# Side-chain changes in a minibinder against the nitrite reductase small subunit NirD

The starting design is a helical minibinder of 94 residues that sets its third, fourth and fifth helices against NirD, the small subunit of nitrite reductase. All structures and changes in binding described here are predictions, not measurements.

Target sequence: MATLTKVAKTSDIPTGTGKVVEVGGKTVAVFNCEGTFYAIDNTCKHRGGPLGEGSLSETTVTCPWHGWEYDVKTGECAMDRSVKVQKFDVKVEGDDILVSL

Starting design: SRLDEILELIAENPDRAIRLLLRRAERVKAAAGGDEELEEEARSYKRMANFLKVYKDLLEAGDERKIRRFKRHTEEDPQAYELMENAVKVLLEN

Folding the sequences together gives this model.
């Protein structure tokens, strides 16, 4: 059974932004896309850049280190279809954002 | 520093810099016809535009700590530095 961990309040992550959080020793990027929250591995597959600090446009995040793009809904890299970061389940309870590894 | 000068140039009109790079990416891709070298060239212009957009968004947010981290990363990472330098070359050619 996956454990849900509170990682942030919804007010901590304005729409169109992301936040880097720690869940069970893993660094996770959580994004708010017009009220829908998504969570992916924070580590860009290119060179390890922090995706949660990247620029978000709709549901595409750009890694701030070398401009690689990922779909936050699926974790898939737009520039190399063989590249994907892990996606995590997100639940919102009241104003709490919960993530399960 | 040289990076500070580059970033000041981009900050004068970051939208123009991004538009120039995206238009160049589109022109190269349209001419590529499946040629992999031209496809990769188009992708490199897109990455340059993406990288400038990261900087633009940091400036708009005003988060000084993240801006300092972005600058340090770009200065210390040869691939990031080259990406920024190449973006400025395109800007200065126009």
């Amino acid at each position: 059974m996956a454990t849900l961990t509170k990682v942030a309040k919804t007010s901590d992550i304005p729409t169109g932004t992301g936040k880097v959080v720690e869940v069970g020793g893993k660094t996770v990027a959580v994004f708010n896309c017009e009220g829908t929250f998504y969570a992916i591995d924070n580590t860009c597959k290119h060179r390890g850049g922090p995706l949660g600090e990247g620029s978000l446009s709709e549901t595409t995040v750009t890694c701030p280190w070398h401009g690689w793009e990922y779909d936050v809904k699926t974790g898939e890299c737009a520039m190399d279809r063989s590249v994907k970061v892990q996606k995590f389940d997100v639940k919102v309870e009241g104003d709490d954002i919960l993530v399960s590894l | 520093s040289r990076l500070d000068e580059i970033l000041e140039l981009i900050a004068e009109n970051p939208d123009r810099a991004i538009r120039l790079l995206l238009r160049r990416a589109e022109r190269v891709k349209a001419a590529a016809g499946g040629d992999e070298e031209l496809e990769e060239e188009a992708r490199s212009y897109k990455r340059m535009a993406n990288f400038l957009k990261v900087y633009k968004d940091l400036l708009e947010a005003g988060d000084e700590r993240k801006i300092r981290r972005f600058k340090r990363h770009t200065e210390e990472d040869p691939q990031a530095y080259e990406l920024m330098e190449n973006a400025v070359k395109v800007l200065l050619e126009n």

Helix 3 supplies much of the interface. Its Lys46 forms a salt bridge with target Glu69, its Arg47 lies against target Met79, and its Asn50 rests by target Thr62 while hydrogen bonding to Glu69 and the Gly67 backbone. Further along, binder Phe51 covers target Pro64 and Trp65, Val54 meets target Thr62 and Pro64, and Asp57 hydrogen bonds to target Ser55.

On helix 4, binder Arg69 pairs with target Glu53, and His73 leans on target Trp65 and hydrogen bonds to its backbone. Binder Asp77, in a loop, and Leu83, on helix 5, engage target His66. Each round starts from the best design so far, and only favored changes are carried forward.

## Round 1

Aspartate in place of binder His73 is strongly disfavored by the calculation. The histidine offers target Trp65 a ring to lie against and a backbone hydrogen bond. A short carboxylate probably replaces these poorly, though the variant cannot be placed reliably on the target.

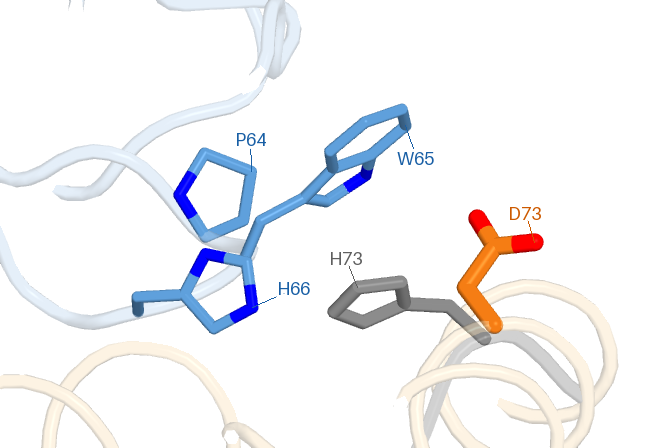
Aspartate (orange) in place of binder His73 (gray), laid onto the earlier design's pose, with target Pro64, Trp65 and His66 in blue. Here and below, any dashes link polar atoms that lie close in one sampled model; the text follows the consensus of the predictions, so the two can differ.

## Round 2

Glutamate in place of binder Gln79, on helix 5, is strongly favored. The glutamine only grazes target His46, Arg47 and His66. Glutamate forms a salt bridge with that arginine, hydrogen bonds to His46 and rests against both histidines. The side chains are nearly the same shape, so the gain likely comes from bringing negative charge to a basic patch. Elsewhere, binder Arg43 meets target Met79, and Asn50 loses its packing against target Glu69. This becomes the best design so far.

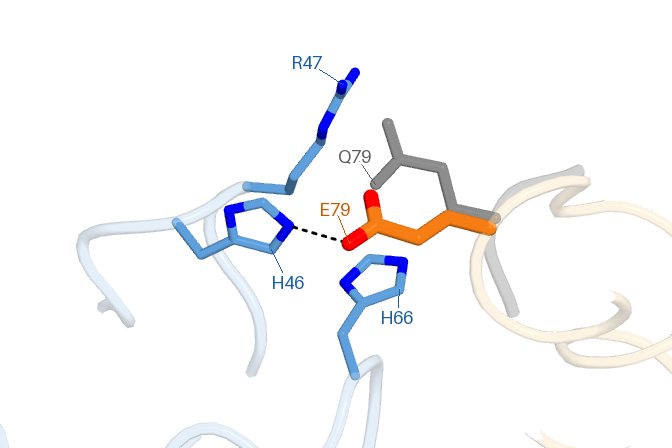
Glutamate in place of binder Gln79, with target His46, Arg47 and His66.

## Round 3

Leucine in place of binder Val54, with tyrosine in place of Asp57, is heavily disfavored. No dependable binding arrangement emerges. Both side chains grow, which may crowd target Thr62 and Pro64 or cost the hydrogen bond to target Ser55, but their effects cannot be separated.

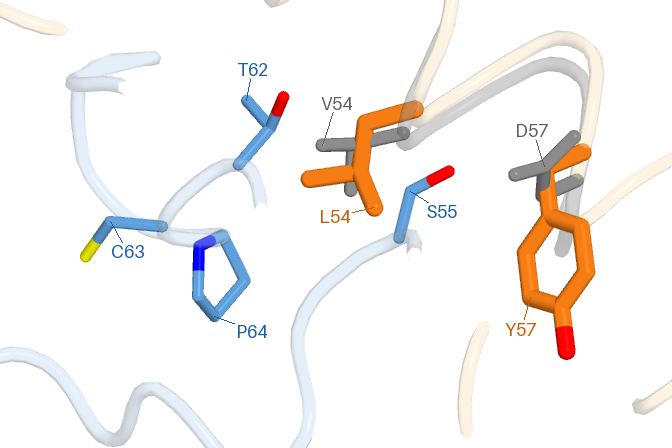
Leucine and tyrosine in place of binder Val54 and Asp57, with target Ser55, Thr62, Cys63 and Pro64.

## Round 4

With arginine in place of binder Phe51 and aspartate in place of His73, the design is strongly disfavored. Arginine trades packing against target Trp65 for a hydrogen bond to its backbone, aspartate hardly reaches that residue, and binder Glu79 no longer rests on target His46. Given round 1, the aspartate could explain the loss by itself.

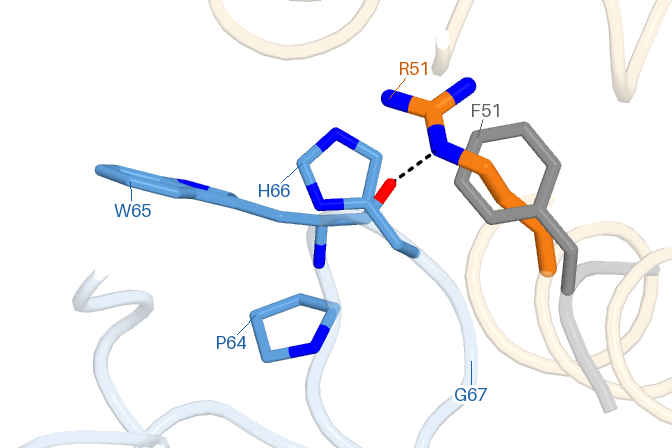
Arginine in place of binder Phe51, with target Pro64, Trp65, His66 and Gly67.

## Round 5

Valine in place of binder Arg47 and aspartate in place of Glu79 are together disfavored by a wide margin. Valine still touches target Met79. Aspartate keeps the salt bridge to target Arg47 but loses His46 and His66, suggesting that reach matters as well as charge, although the valine may share the blame.

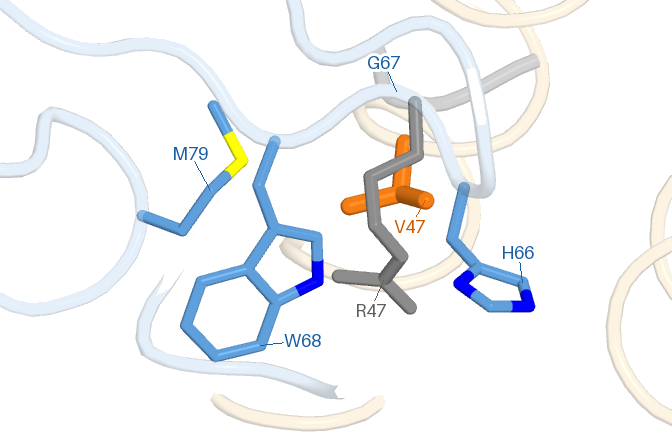
Valine in place of binder Arg47, with target His66, Gly67, Trp68 and Met79.

## Round 6

Tyrosine in place of binder Asn50 is sharply disfavored by the calculation. The ring lies against target Thr62 and Glu69 but lacks the amide's hydrogen bonds to Gly67 and Glu69, and binder Lys46 loses its hold on target Glu69 and Met79. New contacts elsewhere, including a hydrogen bond from binder Lys53 to target Ser55, apparently do not make up for this polar network.

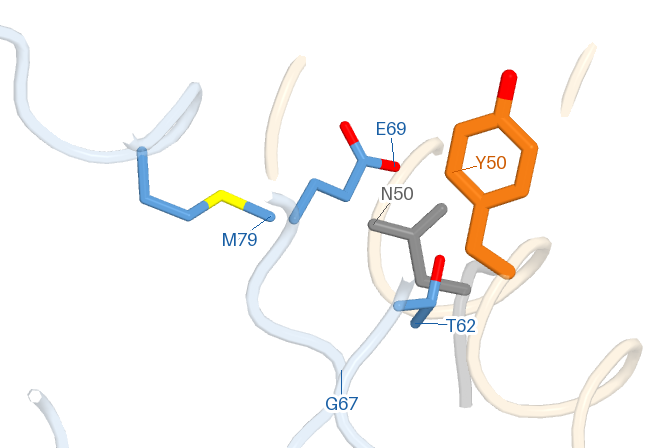
Tyrosine in place of binder Asn50, with target Thr62, Gly67, Glu69 and Met79.

## Round 7

This round puts tryptophan in place of binder Arg47 and leucine in place of Asn50, and the calculation strongly disfavors the pair. Tryptophan reaches target His46, His66 and Trp68 and bonds to the His66 backbone. Leucine touches target Met79 but cannot make the asparagine's hydrogen bonds, and the salt bridge from binder Lys46 again disappears. The polar losses plausibly outweigh the added packing.

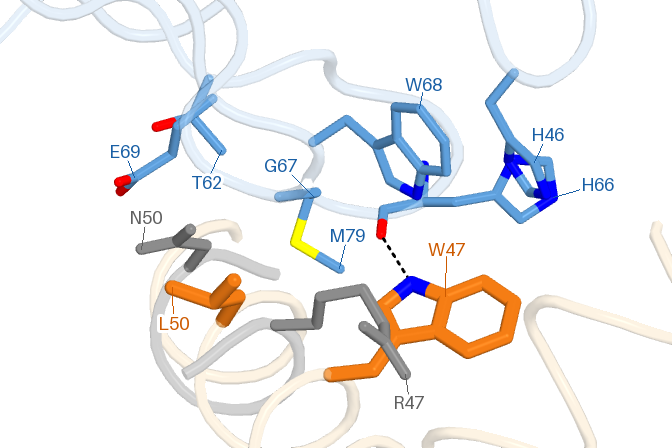
Tryptophan and leucine in place of binder Arg47 and Asn50, with target His46, Thr62, His66, Gly67, Trp68, Glu69 and Met79.

## Round 8

Aspartate in place of binder His73, now alongside Glu79, is again strongly disfavored. Without the histidine against target Trp65, the binder has no trustworthy placement, so the glutamate's contacts seem unable to compensate.

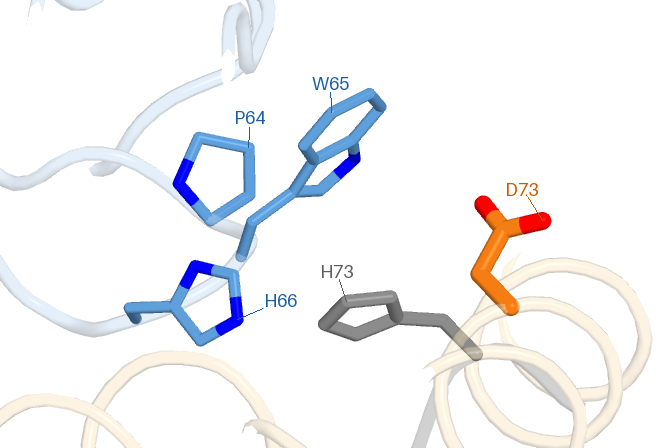
Aspartate in place of binder His73, with target Pro64, Trp65 and His66.

## Round 9

Isoleucine in place of binder Ala80, on helix 5, is heavily disfavored. The alanine sits just at the edge of target Trp65 and His66. A branched side chain may not fit there, though the variant's position is too uncertain to show a clash.

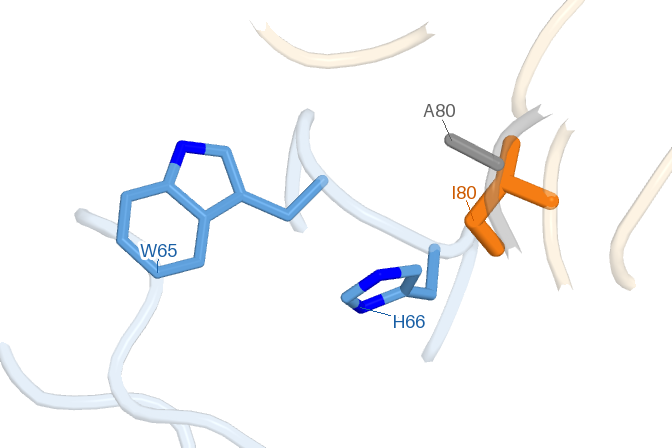
Isoleucine in place of binder Ala80, laid onto the earlier design's pose, with target Trp65 and His66.

## Round 10

Tyrosine in place of binder Lys46, combined with threonine in place of Glu79, is disfavored by a large margin. The changes remove the charged partners of target Glu69 and Arg47, respectively, and no reliable complex results. Either loss could be responsible.

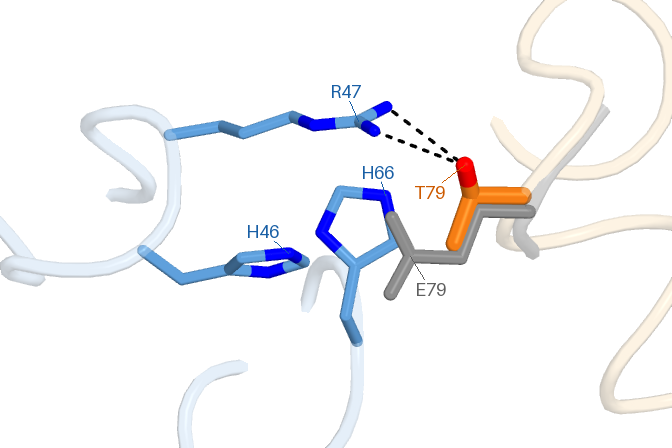
Threonine in place of binder Glu79, with target His46, Arg47 and His66.

## Round 11

Tryptophan in place of binder Phe51 is strongly disfavored by the calculation. Despite its size, the new ring only brushes target Trp65, where phenylalanine packs. Binder His73 also loses its hydrogen bond, and Asp77 its packing against target His66, which suggests that the bulkier ring unsettles the fit around this target loop.

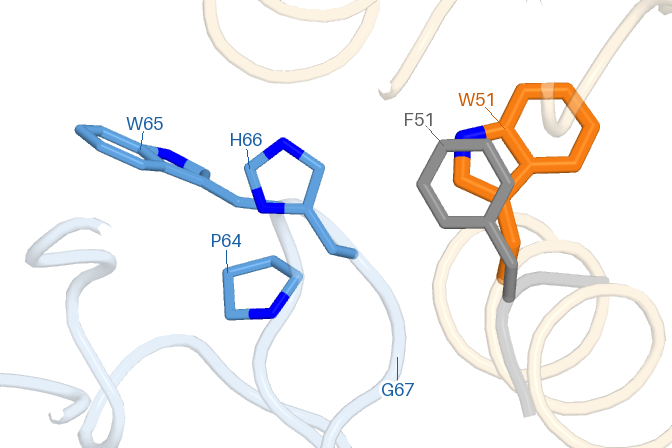
Tryptophan in place of binder Phe51, with target Pro64, Trp65, His66 and Gly67.

## Round 12

A variant with tryptophan in place of binder Arg47 and leucine in place of Glu79 is sharply disfavored. Tryptophan lies against target Trp68 and Met79, while binder Arg43 and Lys46 lose that methionine. Leucine touches target Arg47 and His66 but offers neither salt bridge nor hydrogen bond, a likely part of the cost.

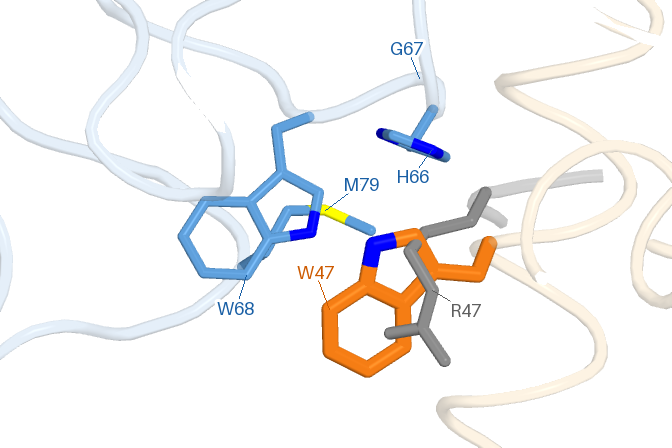
Tryptophan in place of binder Arg47, with target His66, Gly67, Trp68 and Met79.

## Round 13

Leucine in place of binder His73 is strongly disfavored. As with aspartate alone, no convincing placement is found. Hydrophobic bulk therefore seems insufficient beside target Trp65, which may be better matched by a flat, polar ring.

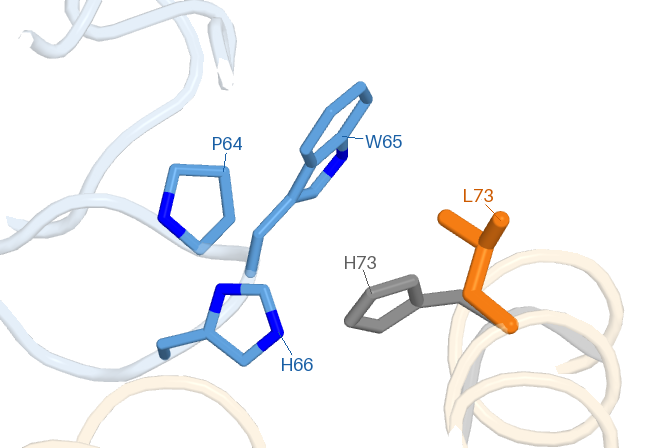
Leucine in place of binder His73, with target Pro64, Trp65 and His66.

## Round 14

Aspartate in place of binder Asn50 is heavily disfavored by the calculation. The complex is too uncertain to inspect, but chemistry suggests a reason. Aspartate keeps the asparagine's size while losing the amide that can donate hydrogen bonds to target Gly67 and Glu69, and its charge should repel that glutamate.

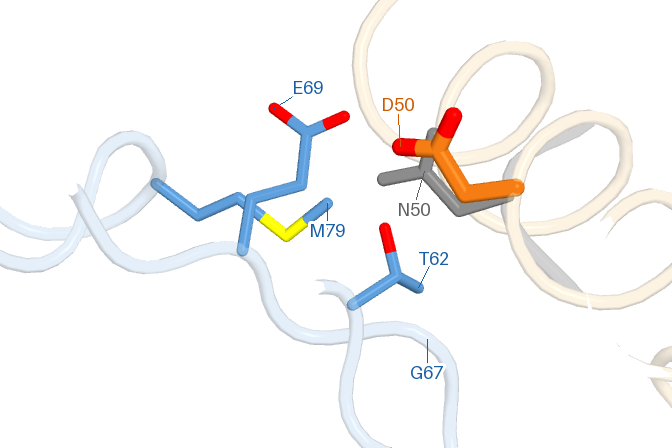
Aspartate in place of binder Asn50, with target Thr62, Gly67, Glu69 and Met79.

## Round 15

With tryptophan in place of binder Glu79, the design is strongly disfavored. The indole rests against target Arg47 and His66, but the salt bridge and the hydrogen bond to target His46 are gone. This isolated change supports the inference that the patch rewards an acidic partner over added surface.

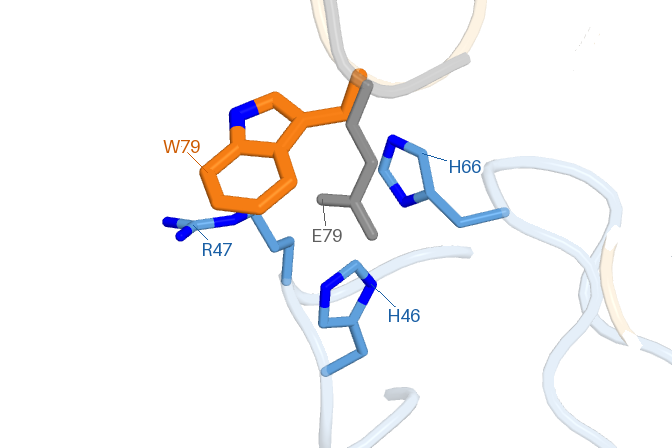
Tryptophan in place of binder Glu79, with target His46, Arg47 and His66.

## Round 16

Arginine in place of binder Lys53 and glutamine in place of Ala80 are jointly disfavored by a wide margin. The lysine only skims target Ser55 and Ser57, and the alanine Trp65 and His66, so the contacts do not explain why the variant lacks a reliable placement. Crowding at binder position 80 would be consistent with round 9.

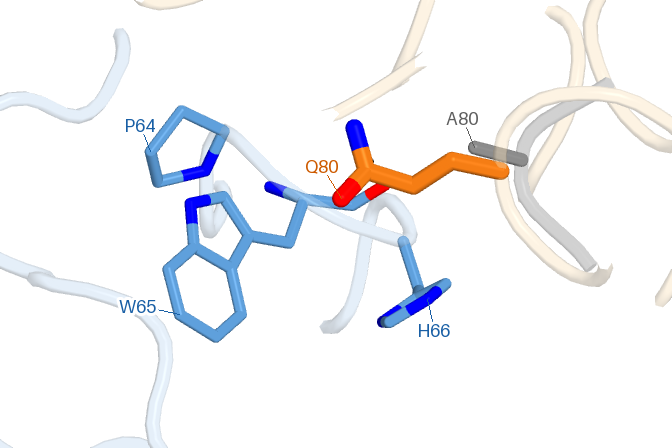
Glutamine in place of binder Ala80, with target Pro64, Trp65 and His66.

## Round 17

Leucine in place of binder Arg47, with lysine in place of Phe51, is favored by the calculation. Leucine keeps target Met79 and adds Gly67 and Trp68, a largely nonpolar surface. Lysine lies along target Trp65 and hydrogen bonds to the backbone of Pro64 and Trp65. These gains apparently outweigh losing the hydrogen bond from binder His73 and some packing by Asp77 and Glu79. Neither change can be credited alone, and both enter the best design so far.

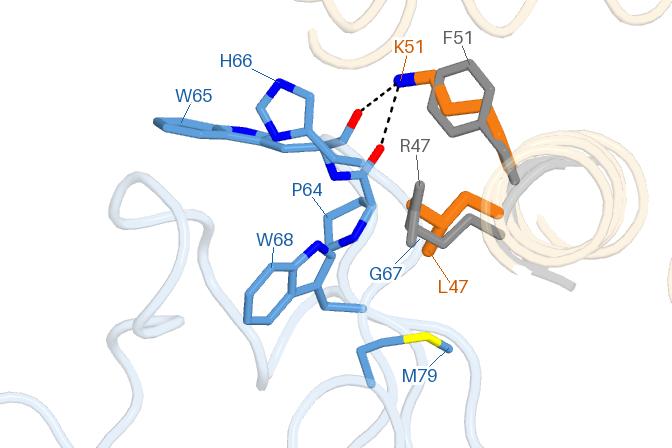
Leucine and lysine in place of binder Arg47 and Phe51, with target Pro64, Trp65, His66, Gly67, Trp68 and Met79.

## Round 18

Leucine in place of binder Arg43 and methionine in place of Leu58, both on helix 3, are together favored and are kept. The new leucine has less contact with target Met79 than the arginine. Methionine just reaches target Glu53 and Pro64 from a position that had no steady contact, and binder Lys66 now settles against Glu53. These modest shifts do not clearly explain the gain.

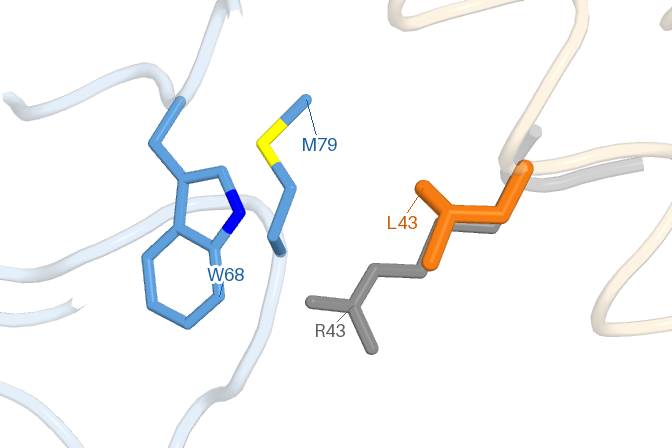
Leucine in place of binder Arg43, with target Trp68 and Met79.

## The resulting design and what NirD asks of a binder

The best design overall carries Leu43, Leu47, Lys51, Met58 and Glu79, and the calculation strongly favors it over the start.

Final design: SRLDEILELIAENPDRAIRLLLRRAERVKAAAGGDEELEEEALSYKLMANKLKVYKDMLEAGDERKIRRFKRHTEEDPEAYELMENAVKVLLEN

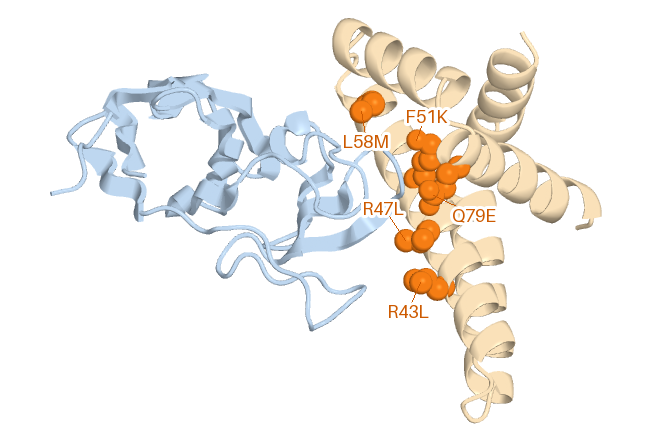
The whole final complex, with the target in pale blue, the binder in pale orange and the side chains that differ from the start as orange spheres.

The predictions favor a binder that surrounds the target stretch from Thr62 to Glu69 with well-placed polar groups and moderately sized side chains. The clearest preferences are at binder positions 79, 50 and 73. Position 79 is best served by glutamate, which has the charge for target Arg47 and the length to reach His46 and His66. Position 50 calls for asparagine, a compact hydrogen bond donor to target Gly67 and Glu69. At position 73, histidine is preferred, probably for its ring against target Trp65, since the final design does without its hydrogen bond.

Leucine at binder position 47, against target Trp68 and Met79, and lysine at 51, against the Pro64 and Trp65 backbone, are supported only as a pair, as are Leu43 and Met58. Around them, binder Lys46 and Arg69 retain salt bridges to target Glu69 and Glu53, while binder Val54, Asp57, Asp77 and Leu83 complete the contact surface.

The predictions weigh against trading the polar side chains at binder positions 50 and 79 for hydrophobic bulk, against aspartate at 50 or 73, and against leucine at 73 or tryptophan at 51. They also favor keeping position 80 small, although its alanine scarcely meets the target.